Nanobody variants against Mini-ribonuclease 3

The surface this nanobody covers on Mini-ribonuclease 3 consists of helices and adjoining loops, where leucines, alanines and a tyrosine lie among polar and charged residues. All structures and binding outcomes here are computer predictions, not laboratory measurements.

Target sequence: MDKKAVKQLSGLTLAYLGDAAWEIQVRTHLVASGLTRPHDLHERATHFVSAKAQAKLVKHLLDSQLLTEAEVGIFKRGRNSQSHSSAKNADIHSYRLATGLEALMGYLYLVDSDRFQTLTQASFAYLEEDKDES

Starting nanobody: QLQLVESGGGLVQAGGSMRLSCAASGTISKYVWGWHRQAPGKQRELVARIYVDLSPYDDSVKGRFTISRDNTKNTVYLQMNSLKVEDTAVYYCAANTSRDPGPSGEYAYWGQGTQVTVSS

The predicted pose of the binder on its target:
């Protein structure tokens, strides 16, 4: 798709794509790490795809100012695309942040494969450190 | 605790190049790293940062400065090209050990600083 057309996509449409793009990267990462049993692969994948994990990750990216202004704008489009009544519920707050991250991933998947790969690898480094903490 | 030692500063003519190094006493891969600078009479400012391969820059140095790291040598670098007199400052490397830096954005570990002086 051309970049101009992608910029017109809604936050929910971008997140729809980003969910799949993120999932394939997570599964690739886990297989490459040496896990071979489908049950182990599935269980480990949930630690990367949960709304709570994605919310922590995107907070890290934002607070450390690791995203461009354009990327923050796409994140906000996804975060704001669900007009729920309140962000007071911890589950809804994490869900909105995760949707924002997925919208960003869907955008980069379509328009900037090098940036998508770089951001994904940094994201996995963050999430692996979180999951290894005992 | 992590110890940071900067090196590579000194005097350079405008238009010249200089490379700063920040040697860490331990593994560097999990930290957010920053180079900061403080010119006389001015507030300390963030120049560049790096986390894994994410490396944003302050607008005043984009295209001239490059931050990088070498995990095998536990060292973070700042390559400074096309130096200007306005780049004269004490340069500090810093690392954030917090996985949640919060609104303060403060770095937990700092080097002693290295002076960079750019002459016209």
């Amino acid at each position: 798709m051309d970049k101009k057309a992608v910029k017109q996509l809604s936050g929910l449409t971008l997140a729809y794509l980003g969910d799949a793009a993120w999932e394939i990267q997570v599964r690739t990462h886990l297989v490459a790490s040496g896990l071979t049993r489908p049950h182990d692969l599935h269980e480990r994948a949930t630690h990367f795809v949960s709304a709570k994990a994605q919310a922590k990750l995107v907070k890290h990216l934002l607070d450390s100012q690791l995203l461009t202004e354009a990327e923050v704008g796409i994140f906000k489009r996804g975060r704001n695309s669900q007009s729920h009544s309140s962000a007071k519920n911890a589950d809804i707050h994490s869900y909105r942040l995760a949707t924002g991250l997925e919208a960003l991933m869907g955008y980069l998947y379509l328009v900037d494969s090098d940036r998508f790969q770089t951001l994904t690898q940094a994201s996995f480094a963050y999430l692996e450190e979180d999951k290894d903490e005992s | 605790q992590l110890q940071l030692v900067e090196s590579g500063g000194g005097l350079v003519q405008a238009g010249g190049s200089m490379r700063l190094s920040c040697a860490a006493s331990g593994t560097i891969s999990k930290y957010v790293w920053g180079w900061h600078r403080q010119a006389p009479g001015k507030q300390r400012e963030l120049v560049a940062r790096i986390y894994v391969d994410l490396s944003p820059y302050d607008d005043s140095v984009k295209g001239r400065f490059t931050i990088s790291r070498d995990n095998t040598k536990n060292t973070v670098y700042l390559q400074m090209n096309s130096l200007k007199v306005e780049d004269t400052a004490v340069y500090y490397c810093a690392a954030n050990t917090s996985r949640d830096p919060g609104p303060s954005g403060e770095y937990a570990y700092w080097g002693q600083g290295t002076q960079v002086t750019v002459s016209s």

Numbering is sequential along each chain, not by an antibody scheme. Each variant mutates the parent sequence, meaning the best nanobody so far.

Q: Can I order Y to Q at position 51, P to Y at 56 and R to W at 99 without worrying about losing binding?

A: No, predicted binding drops sharply. In the parent sequence, Y51 lies against target H60, L66, A122 and Y126, P56 meets target L66, and R99 reaches target Y126, E129 and D130. The variant cannot be placed reliably, and the three effects cannot be separated.

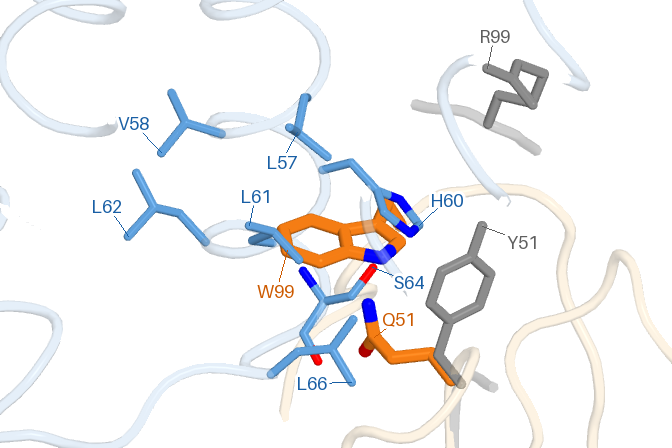
Mutations to Q51 and W99 on the parent's pose near target H60 and L66, with old side chains gray, new ones orange and target residues blue. Throughout, dashed lines are the polar contacts of just the one model drawn; the description keeps to bonds found in a majority of the models.

Q: What is the impact of R to H at position 49, Y to E at 51 and G to L at 102?

A: Computed binding strength decreases greatly. Binder R49 normally hydrogen-bonds to the backbone of target S64, while G102 only grazes target D63. No dependable pose emerges, though putting a charge at the largely nonpolar site of binder Y51 may contribute.

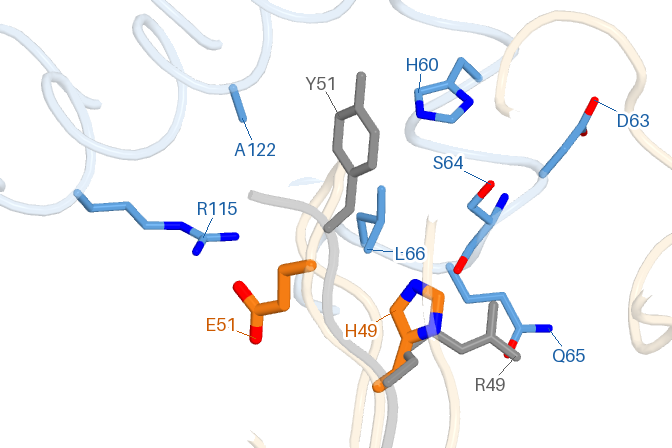
Mutations to H49 and E51 on the parent's pose near target S64 and L66.

Q: Is binding diminished by K to R at position 30, Y to P at 51 and V to I at 52?

A: Yes, severely, in the prediction. Binder K30 ordinarily touches target E129, and V52 target A122. Their replacements are conservative, making the lost aromatic ring a likelier cause, but the variant's placement is uncertain.

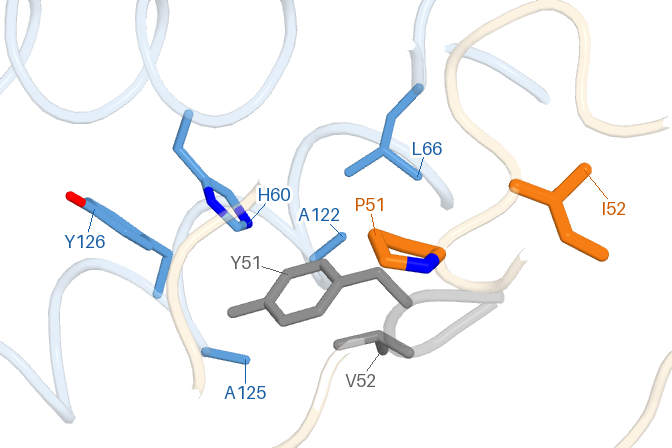
Mutations to P51 and I52 on the parent's pose near target A122 and Y126.

Q: Is Y to S at position 51 alone predicted to strengthen or weaken binding?

A: It is predicted to weaken it greatly, leaving no reliable pose. Serine is probably too small to cover the tyrosine's nonpolar patch or keep its hydrogen bond to the backbone of target Y126.

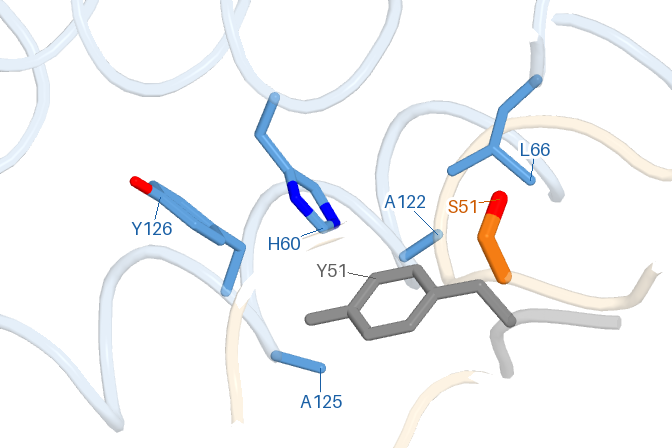
The mutation to S51 on the parent's pose near target H60, L66 and Y126.

Q: Would D to S at position 53 leave the nanobody binding any differently?

A: Yes, it is expected to bind far more weakly. Binder D53 only brushes target T118, and the variant has no trustworthy pose, so contacts do not explain the loss.

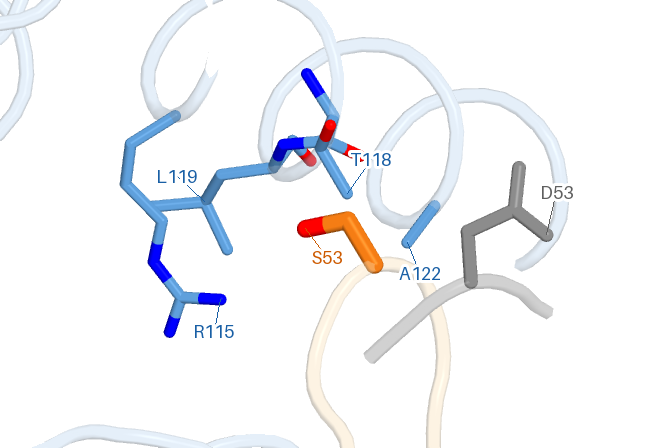
The mutation to S53 on the parent's pose near target T118.

Q: Can I order L to Y at position 54 and expect to keep binding?

A: No, modelled binding falls steeply. Binder L54 nestles among target L66, T118, L119 and A122. Tyrosine may be too bulky for this mostly hydrophobic site, although no convincing complex is available to show it.

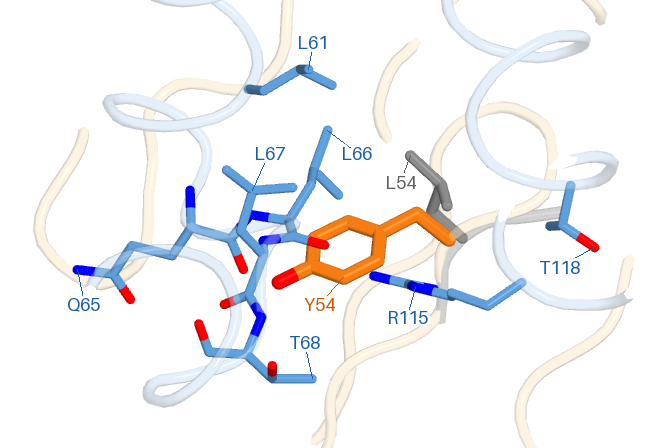
The mutation to Y54 on the parent's pose near target L66, R115 and T118.

Q: How does P to N at position 56 affect binding strength?

A: Predicted strength increases greatly, and this variant becomes the parent sequence. Proline merely rests on target L66. Asparagine keeps that contact, adds target T68 and hydrogen-bonds to the backbone of target Q65 and L67, so its amide appears well suited to this loop. Nearby, binder L54 and the S55 backbone engage target R115, while binder R49 loses its bond to target S64.

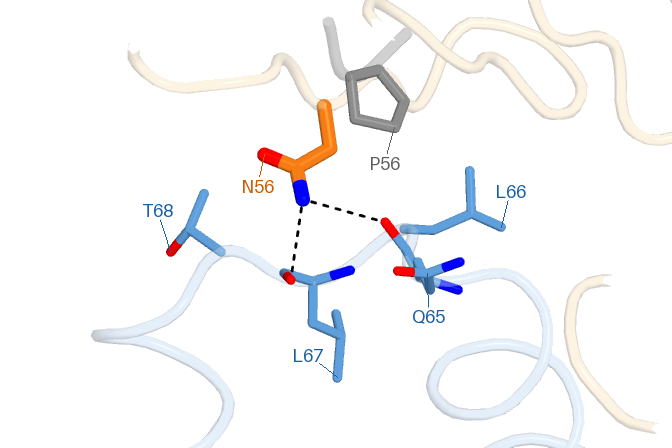
The mutation to N56 beside target Q65, L66, L67 and T68.

Q: Is binding diminished with Y to S at position 51, L to V at 54 and G to P at 105?

A: Yes, computed binding is greatly diminished, with no credible pose. Binder G105 hardly meets the target, but Y51 and L54 both cover target L66 and A122. Shrinking them plausibly leaves gaps, and serine at 51 is already damaging alone in the starting nanobody.

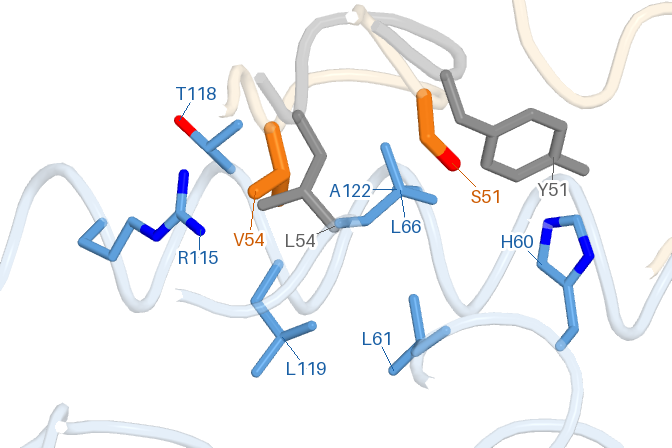
Mutations to S51 and V54 on the parent's pose near target L66, L119 and A122.

Q: Should P to V at position 101 strengthen or weaken binding?

A: Neither; predicted binding stays about the same. Proline has no lasting contact here, whereas valine touches target D63 and S64, and binder R99 gains target E129. These contacts apparently add little, and the mutation is not kept.

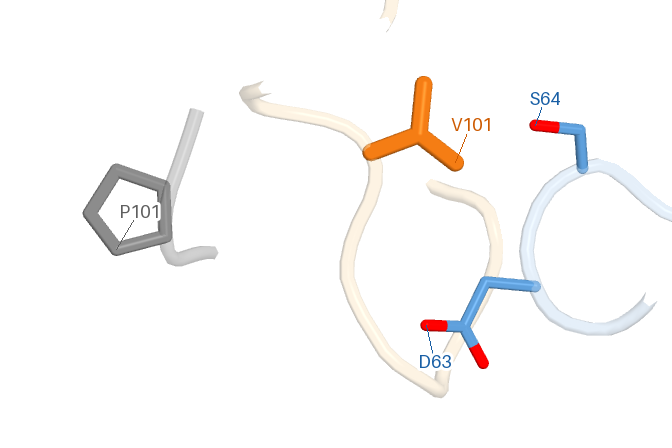
The mutation to V101 near target D63 and S64, with the parent laid onto the new pose.

Q: Would D to Y at position 53 make the nanobody bind differently?

A: Yes, more weakly, according to the prediction. Like aspartate, tyrosine skims target T118, and it barely reaches target Q121. Binder R99 meanwhile trades target E133 for Y126. Neither change clearly explains the decline.

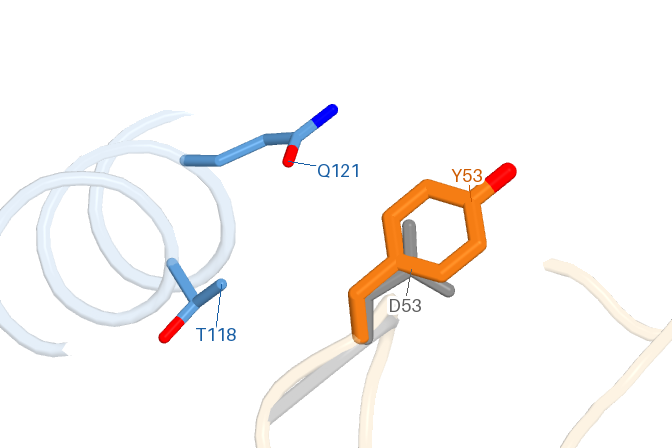
The mutation to Y53 near target T118 and Q121.

Q: Can I order R to P at position 49 without sacrificing binding?

A: Yes, binding is expected to improve, and P49 joins N56 in the parent sequence. Arginine leans on target Q65 and hydrogen-bonds to its backbone, whereas proline sits against target L66. Binder L46 now meets target Q65, and R99 gains target E129. A compact nonpolar ring may suit the leucine better than a long charged chain does.

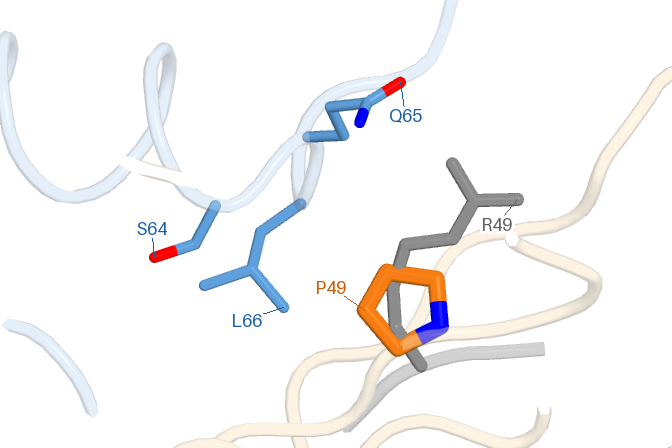
The mutation to P49 beside target S64, Q65 and L66.

Q: What does N to A at position 56 do to binding strength?

A: Modelled strength decreases sharply. Alanine holds none of asparagine's contacts with target Q65 through T68, the nanobody shifts, and binder L54 loses target R115. Like proline, alanine has no hydrogen-bonding side chain, which suggests that the amide anchors this region.

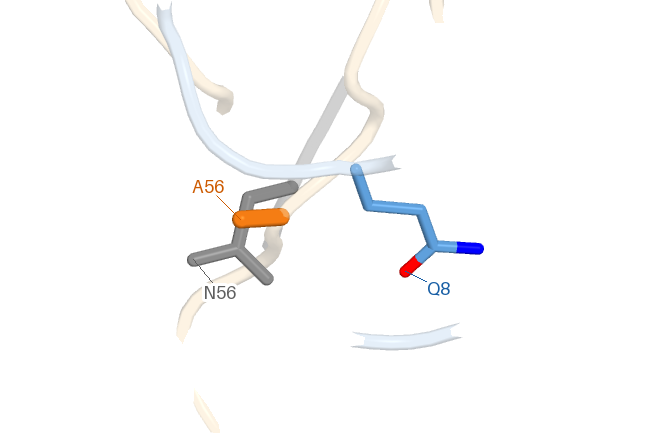
The mutation to A56 with target Q8, the parent laid onto the new pose.

Q: With P49 in place, is binding diminished by D to Y at position 53?

A: Yes, and this time the predicted loss is large, with no settled pose. Aspartate's faint contact with target T118 cannot account for it. Since serine also fares poorly here, aspartate may help shape the binder's CDR2 loop.

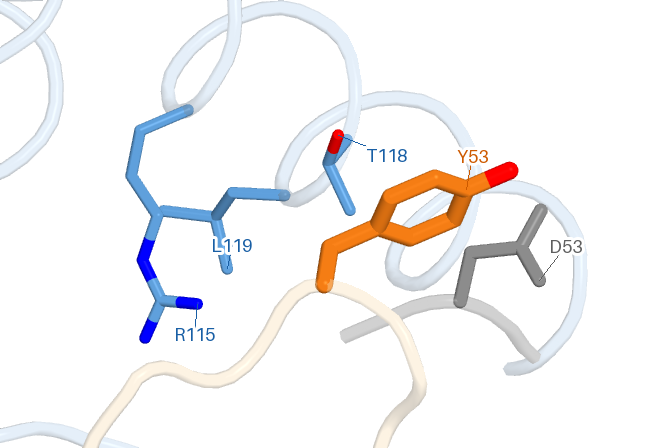
The mutation to Y53 on the parent's pose near target R115, T118 and L119.

Q: Is R to Y at position 99 predicted to strengthen or weaken binding?

A: Neither; computed binding is about level, and arginine stays. It forms salt bridges with target E129, D130 and E133, while tyrosine only rests on E129, which binder K30 no longer touches. Those bridges seem dispensable, perhaps because water competes for the charges.

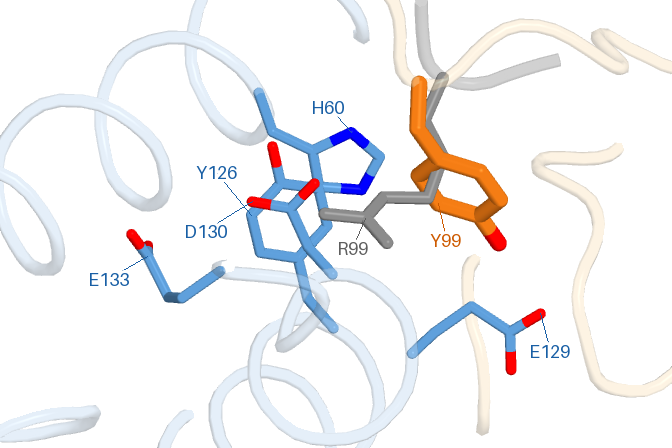
The mutation to Y99 near target E129, D130 and E133.

Q: Would S to D at position 104 change how the nanobody binds?

A: No, predicted binding is essentially no different. Serine touches target D63 and hydrogen-bonds to its backbone, while aspartate makes no persistent contact, so that bond appears to matter little.

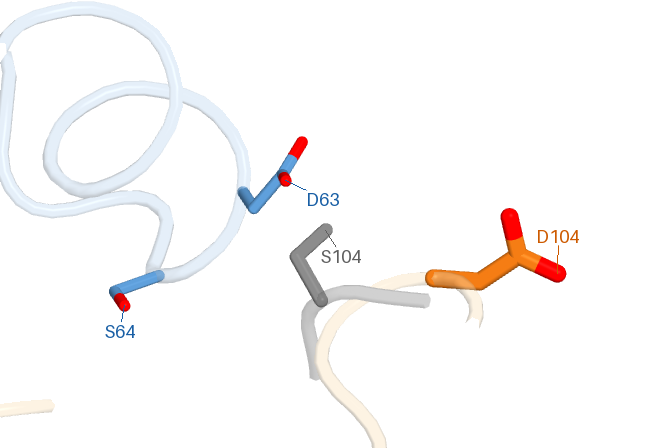
The mutation to D104 near target D63 and S64.

Q: Can I order S to G at position 104 without losing binding?

A: Yes, binding is expected to hold steady. Glycine gives up the same bond and only grazes target D63 and Q65, again suggesting a tolerant position. The parent sequence keeps serine.

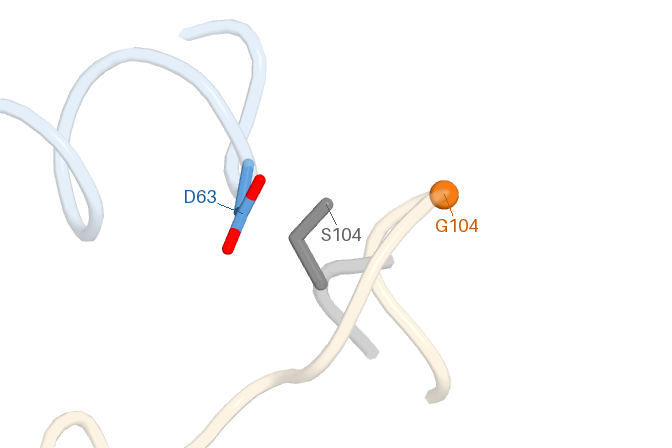
The mutation to G104 near target D63, with the parent laid onto the new pose.

Q: What is the impact of W to M at position 33, N to V at 96 and P to V at 101?

A: Predicted binding strength increases, and all three are kept. Unlike proline, V101 touches target D63 and S64, but that mutation alone is neutral in an earlier parent sequence. Binder positions 33 and 96 have no stable target contact before or after. An effect on loop shape is possible, but no single mutation can take the credit.

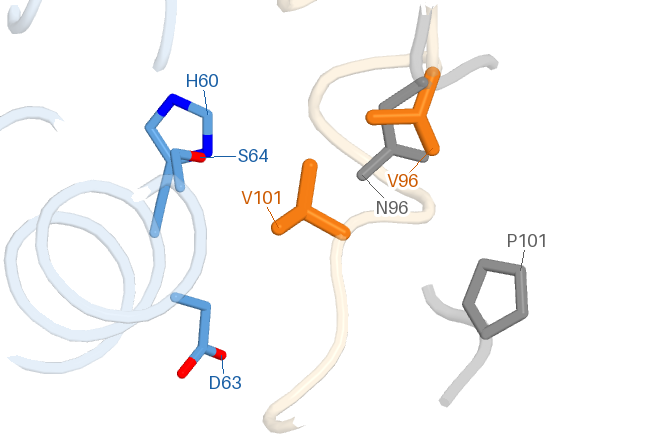
Mutations to V96 and V101 with target D63 and S64, the parent laid onto the new pose.

This last variant is the best overall. It carries M33, P49, N56, V96 and V101, and is predicted to bind far better than the start.

Final nanobody: QLQLVESGGGLVQAGGSMRLSCAASGTISKYVMGWHRQAPGKQRELVAPIYVDLSNYDDSVKGRFTISRDNTKNTVYLQMNSLKVEDTAVYYCAAVTSRDVGPSGEYAYWGQGTQVTVSS

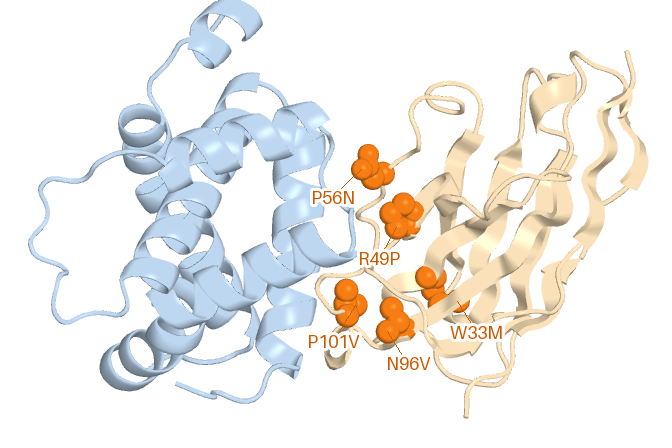
The final complex, with the target pale blue, the binder pale orange and side chains that differ from the start as orange spheres.

The predictions favor a binder whose CDR2 covers the nonpolar patch around target L66 and A122 while hydrogen-bonding to the neighboring loop backbone. That means an aromatic tyrosine at 51, a medium-sized aliphatic leucine at 54, an asparagine amide at 56 and a compact proline at 49, with aspartate retained at 53 despite its scant contact. In CDR3, positions 99 and 104 tolerate the replacements tried, and valines at 96 and 101 are favored as a set with methionine at 33 in CDR1. The changes to avoid are removing the aromatic ring at 51, putting tyrosine at 54, losing the amide at 56, and placing serine or tyrosine at 53.